# A helical minibinder against a Gemmiger SpoIIIAH-like protein

A phenylalanine stood out on the helical binding face of the target, a SpoIIIAH-like family protein from Gemmiger, as an aromatic ring among leucines and alanines. All structures and binding effects described here were computed, so experiments might show something different.

Target sequence: MTVLLHAAGGMLLLCAGMGCGFTAAAHIRDCQRQLHSLSRLFGYLAELLNAQALAGPELLHRAARRPEFADFCPAGAAALADLQLPSCLPEALQCEALQTLRSAEESPRLTAELSARISNITLETKLETLIKSKGFPDCVVNLEGSKANVTVMTENDALTAEEVTRVRDALLSQCKGLTAQDITIVEVK

Starting binder: SPSEEERRRRERRERAESFLNFIKIIRKELRRLAKENPKLRGFYRELEKVINQFEKFVKLLAQ

Modelled complex:
């Protein structure tokens, strides 16, 4: 690994040098501009991560809002390894950088926990809207781990078995991996 | 399991060492190429900046 990485590193730099040697001066300046923006992108991502515990997709989403970074950040990115690196970088260097990001992203405990929480909040909102559309005036859904806690507001009548079944079925249809035993439905007036 | 957690920690340490070695080699070669190719010095300087910022970001990500 280390010897192969050293040889690959040396070859990548030689290829980058030869590639730039064949380009016109205007192309070289464009490559320099792209590399400058890329360095600023990584600096910006580092600042975001240092200030906030954000998952990789959220980092890219935030970066994509800036025009200078938009070309690096594809719409619908699911991971940091989905970054689009500039073509003036040799393919081997691009692959090594993306592999490094993939490996680092897979391990961070904080990033994984935050990404899971963000996904749960989005799903909670979708489920609340769905339950309200089935005739309930208000409800709160809280997804925690593999459990779902649903609080349903009722006017004066207790929840019927049919209503409980409808809420449970809506949850089970939208949440892969839940079972009926993972769902708790509580009534409030 | 205990042995799985020890294996994960060893793997992270090995990747960190590989990453640091990769960055060290790249940085050294970029400086050499900049000295040997004055017309491309600006390009190699910008690439070194990318490498430096990438290193900072990955270190934060892996904490």
């Amino acid at each position: 690994m280390t010897v192969l990485l050293h040889a690959a590193g040396g070859m990548l730099l030689l290829c980058a040098g030869m590639g730039c040697g064949f380009t016109a001066a205007a192309h070289i300046r464009d490559c320099q501009r792209q590399l400058h923006s890329l360095s600023r992108l990584f600096g910006y991502l580092a600042e975001l991560l240092n200030a906030q515990a954000l998952a990789g997709p959220e980092l890219l989403h935030r970066a994509a809002r800036r025009p200078e970074f938009a070309d690096f950040c594809p719409a619908g990115a699911a991971a940091l390894a989905d970054l689009q690196l500039p073509s003036c970088l040799p393919e081997a260097l691009q692959c090594e950088a993306l592999q490094t990001l993939r490996s680092a992203e897979e391990s961070p405990r904080l990033t994984a926990e935050l990404s899971a929480r963000i996904s749960n909040i989005t799903l909670e909102t979708k489920l609340e809207t769905l339950i309200k559309s089935k005739g309930f005036p208000d409800c709160v859904v809280n997804l925690e781990g593999s459990k779902a806690n649903v609080t349903v507001m009722t006017e004066n009548d207790a929840l019927t078995a049919e209503e409980v079944t409808r809420v449970r079925d809506a949850l089970l249809s939208q949440c892969k991996g839940l079972t009926a035993q993972d769902i708790t439905i509580v009534e409030v007036k | 399991s205990p042995s799985e957690e020890e294996r994960r920690r060893r793997e992270r340490r090995e990747r960190a060492e590989s990453f640091l070695n990769f960055i060290k080699i790249i940085r050294k070669e970029l400086r050499r190429l900049a000295k040997e190719n004055p017309k491309l010095r600006g390009f190699y300087r910008e690439l070194e900046k990318v490498i430096n910022q990438f290193e900072k970001f990955v270190k934060l990500l892996a904490q």

The binder laid two helices, joined by a loop, across this face. Each round made one or more edits to the parent, meaning the best binder up to that point, and was compared with it.

## The loop and the second helix

Round 1 tried L40->W/V50->I, and predicted binding dropped sharply. In the parent, loop residue L40 lay against target C20 and I28, while V50 on the second helix nestled among target L35, L38, S39 and F42. The variant could not be placed reliably on the target. Both edits added bulk, so crowding was a plausible cause, though neither could be blamed individually.

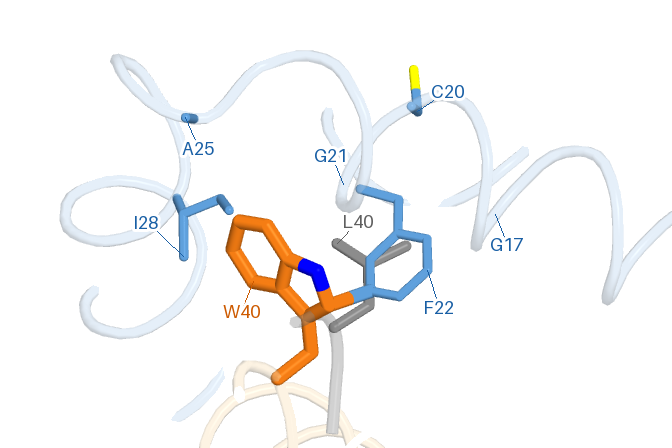
L40->W near target C20, A25 and I28, with the old side chain in gray, the new one in orange and target residues in blue. Only one of the repeated predictions is pictured each time, with dashes for its possible hydrogen bonds; the text follows the consensus of the predictions, so the two can differ.

After F57->Q in round 2, the binder was expected to bind far more loosely. F57 had occupied a hydrophobic pocket lined by target F42, L45, A46, L59, L80 and L101, and with glutamine no dependable complex emerged. A polar amide presumably made a poor substitute for a ring among side chains that offered no hydrogen bonds.

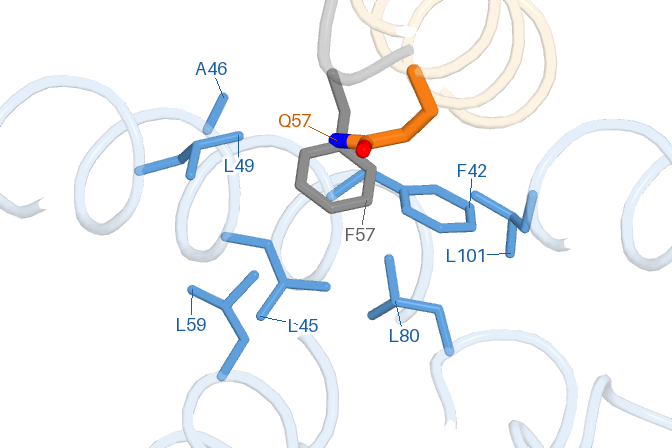
F57->Q laid onto the parent's pose, among target F42, L45, L59, L80 and L101.

On the prediction for round 3, F57->M/L61->H made binding much weaker. F57 had filled its pocket while L61, a turn further along, touched target L49, L80 and A104. The variant's position was uncertain. Methionine lacked the ring's shape, and histidine brought polarity to a greasy patch, so either might have been responsible.

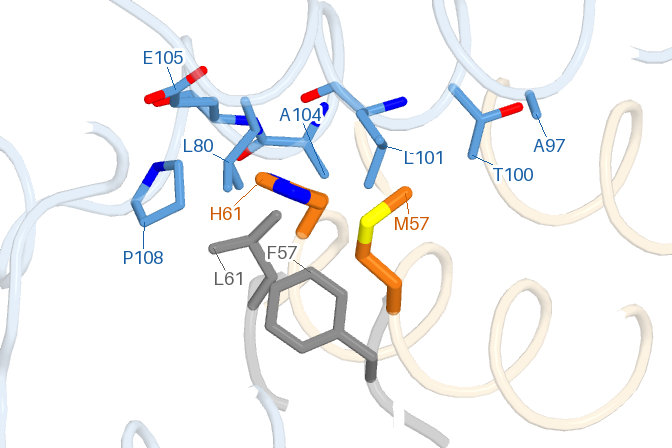
F57->M/L61->H laid onto the parent's pose, beside target L80, L101 and A104.

## The polar rim and the central patch

Round 4, R15->T: modelled binding deteriorated greatly versus the parent. R15, on the first helix, had hydrogen-bonded to target S103, and the threonine variant found no convincing placement. Threonine was probably too short to reach this polar rim, although that bond alone hardly explained so large a loss.

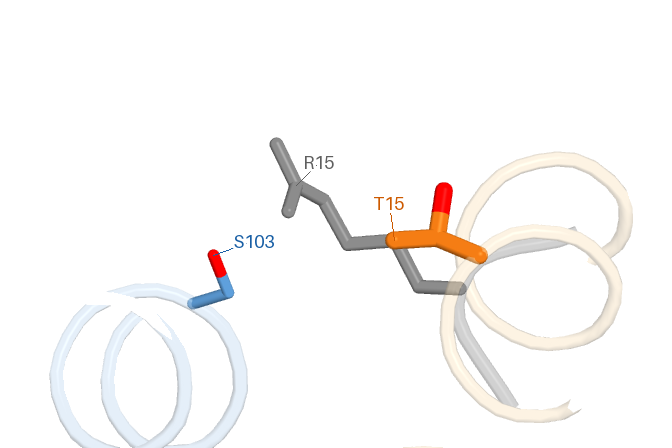
R15->T laid onto the parent's pose, next to target S103.

In round 5, F54->M/L60->Q was computed to be favorable for binding. F54 had pressed against target F42, A97, T100 and L101, of which methionine kept F42 and A97. Q60 stayed against target A46, as leucine had, and added a hydrogen bond to its backbone.

The binder also shifted, bringing its F19 onto target E96 and A97 and its F22 onto target A92. A slimmer, flexible side chain at 54 may have let the first helix settle more closely, but this round alone could not separate the edits. Both were carried forward in the new parent.

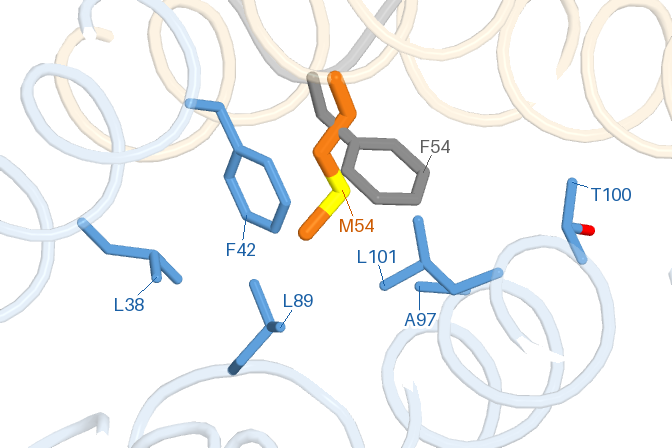
F54->M with target F42, A97, T100 and L101.

Round 6 tried F43->H, and binding fell steeply in the model. F43 had rested on target C31, Q32 and L35, with a backbone hydrogen bond to that glutamine. With histidine, the complex could not be modelled with confidence. The smaller, more polar ring likely covered this largely hydrophobic spot less well.

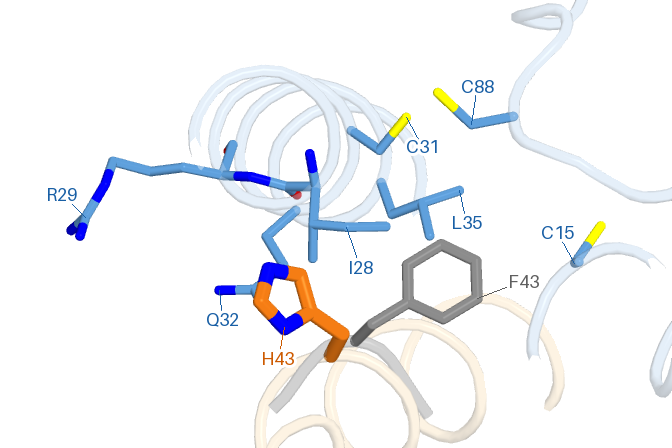
F43->H laid onto the parent's pose, near target I28, C31, Q32 and L35.

After R15->V/G42->E in round 7, the binder was predicted to hold far more loosely. In this parent, R15 formed a salt bridge with target E96, hydrogen-bonded to target Q99 and leaned on target S103, whereas binder G42 only grazed target Q32. No trustworthy arrangement emerged for the variant. Valine could supply neither of arginine's polar interactions, a reading consistent with round 4, though the new glutamate may also have contributed.

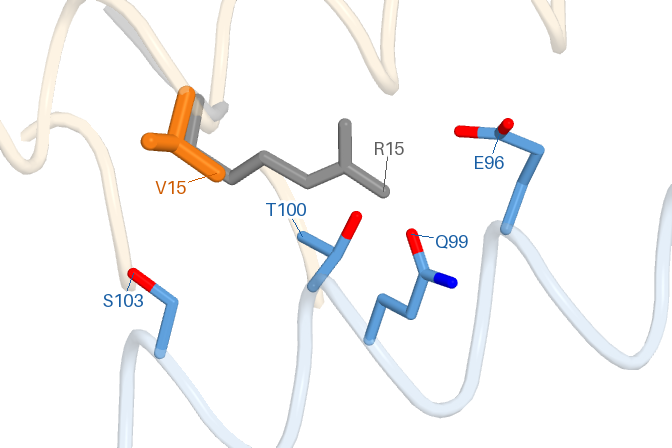
R15->V laid onto the parent's pose, facing target E96, Q99, T100 and S103.

## The ends and flanks of the interface

On the prediction for round 8, Q60->L made binding stronger. Restoring the starting leucine gave up the hydrogen bond to the backbone of target A46, but the side chain still touched that alanine and now reached target L49, N50 and R109. Elsewhere, binder L30 picked up target L14, while binder L61 let go of target L49. Broader packing apparently outweighed a hydrogen bond at the edge of the site. This variant became the parent, retaining M54.

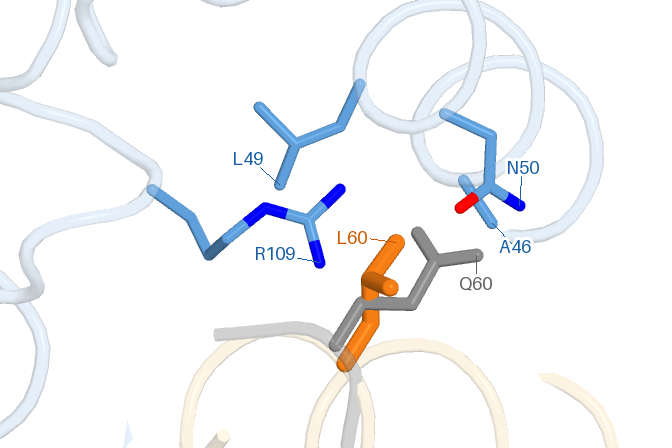
Q60->L with target A46, L49, N50 and R109.

Round 9, L40->K/G42->K: predicted binding deteriorated versus the parent. L40 had sat on target M18 and I28, whereas K40 found no lasting partner. K42 did lie against target Q32, but binder E46 lost its contact there, and binder L61 traded target S107 and L110 for target L49. Putting a charge in place of the loop's hydrophobic contact seemed the likelier cost, although the edits were not tested apart.

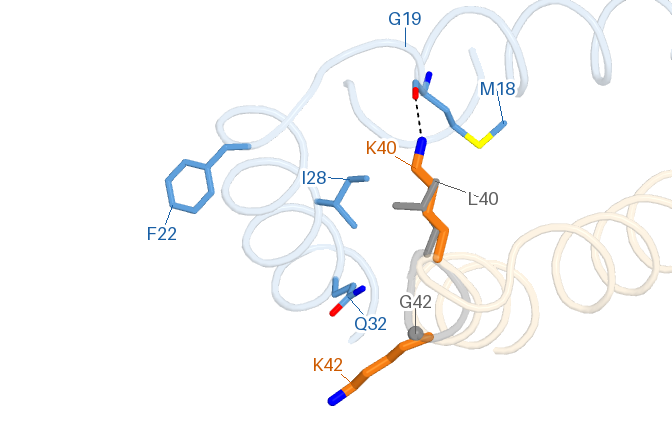
L40->K/G42->K near target M18, I28 and Q32.

In round 10, R15->Q/E46->L was strongly unfavorable for modelled binding. Q15 still lay along target Q99, T100 and S103 and hydrogen-bonded to the threonine, but the salt bridge to target E96 and the hydrogen bond to target Q99 were gone. L46 touched target Q32, L35 and H36 just as glutamate had, while binder I25, L30 and F43 each lost some packing. These changes pointed toward the missing arginine without clearing the leucine.

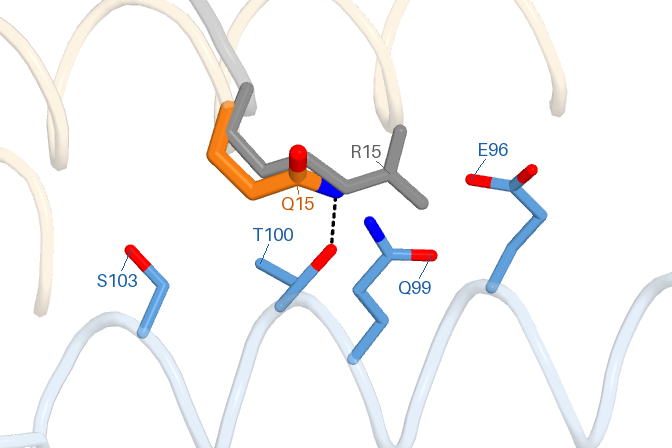
R15->Q beside target E96, Q99, T100 and S103.

Round 11 tried E29->T/L33->S, and computed binding held about steady. E29 had touched target M11 and L33 had touched target L14, and neither shorter replacement kept a consistent contact. Binder L61 regained target L49. This end of the first helix apparently contributed little, and the parent was kept.

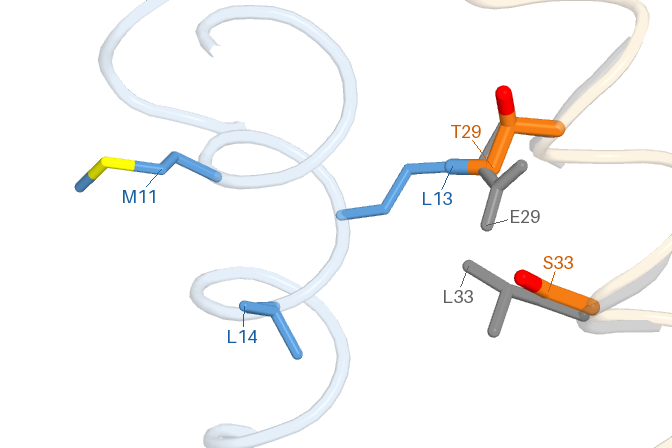
E29->T/L33->S opposite target M11, L13 and L14.

## The aromatic contacts of both helices

After F19->V in round 12, the binder was expected to bind much more loosely. F19 had spread across target L93, E96, A97 and T100, while valine merely brushed target E96 and T100. The binder moved, and although its F57 and L61 gained target L49, its R12 came away from target S103 and E106 and its R15 stopped packing against target T100. The large ring probably helped seat this whole stretch of helix.

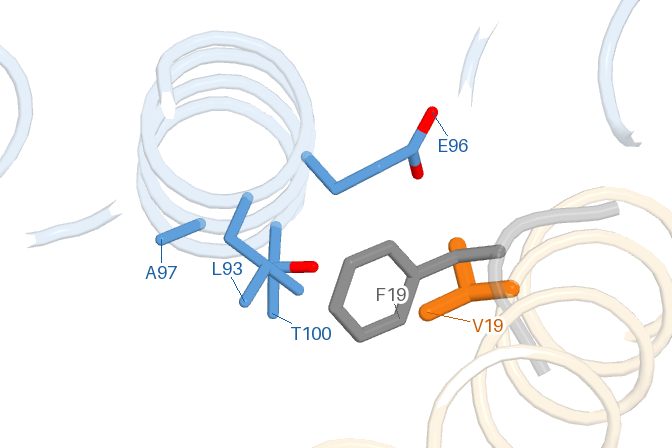
F19->V with target L93, E96, A97 and T100.

On the prediction for round 13, F22->E/L61->V made binding far weaker. Binder F22 had lain among target H6, A92, L93 and E96, and its replacement put a negative charge close to that target glutamate. V61 kept target A104 and touched target S103, but lacked leucine's contact with target L110 and the backbone hydrogen bond to target S107. Charge repulsion and lost packing could both have mattered.

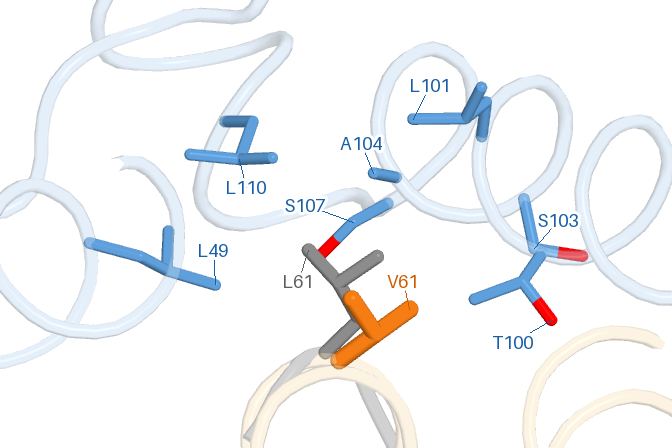
L61->V near target S103, A104, S107 and L110.

Round 14, F57->W: computed binding deteriorated severely versus the parent. Phenylalanine had fitted among target F42, L45, A46, L80 and L101, but the tryptophan variant had no reliable bound position. The larger ring may simply not have fitted. Together with glutamine and, less directly, methionine, it suggested a pocket selective for shape as well as hydrophobicity.

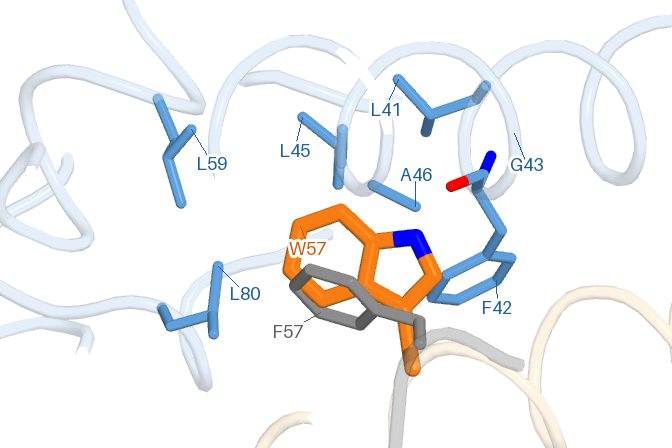
F57->W laid onto the parent's pose, among target F42, L45, A46, L59 and L80.

In round 15, F22->Q/Y44->L was predicted to be highly unfavorable for binding. Q22 only skimmed target L4 and E96, giving up the ring's close fit against target H6, A92, L93 and E96. L44 did not maintain tyrosine's contact with target M18. As in round 13, binder I25 and L30 lost target A7 and L14, respectively. That repetition with an uncharged replacement suggested that the ring at 22 itself mattered, though both variants carried a second edit.

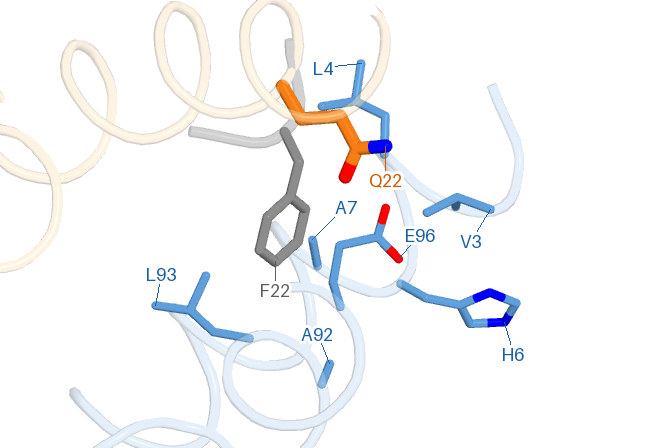
F22->Q near target L4, H6, A92, L93 and E96.

## The interface as a whole

The best design came from round 8: SPSEEERRRRERRERAESFLNFIKIIRKELRRLAKENPKLRGFYRELEKVINQMEKFVKLLAQ

Its predicted binding was far better than that of the starting binder. Because position 60 had returned to leucine, F54->M was the only net edit and so accounted for the difference. In this complex, M54 lay against target F42, L93 and A97.

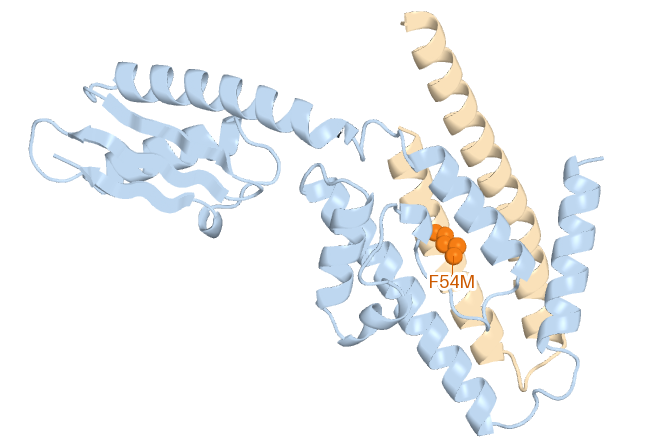
The whole final complex, with the target in pale blue, the binder in pale orange and the side chain changed by F54->M as orange spheres.

The predictions favored a closely fitted hydrophobic stripe along the binder's second helix: phenylalanine at 43 and 57, flexible methionine over phenylalanine at 54, and leucine over glutamine at 60. On the first helix, they favored a broad ring at 19 and a long, positively charged arginine at 15, within reach of target E96. Paired edits also supported keeping binder F22, L40, V50 and L61, with less certainty, while positions 29 and 33 accepted small polar side chains.

By the same predictions, the things to avoid were polar or charged groups at the main hydrophobic contacts, shorter side chains at binder positions 15 and 19, an oversized ring at 57 and, probably, a negative charge beside target E96.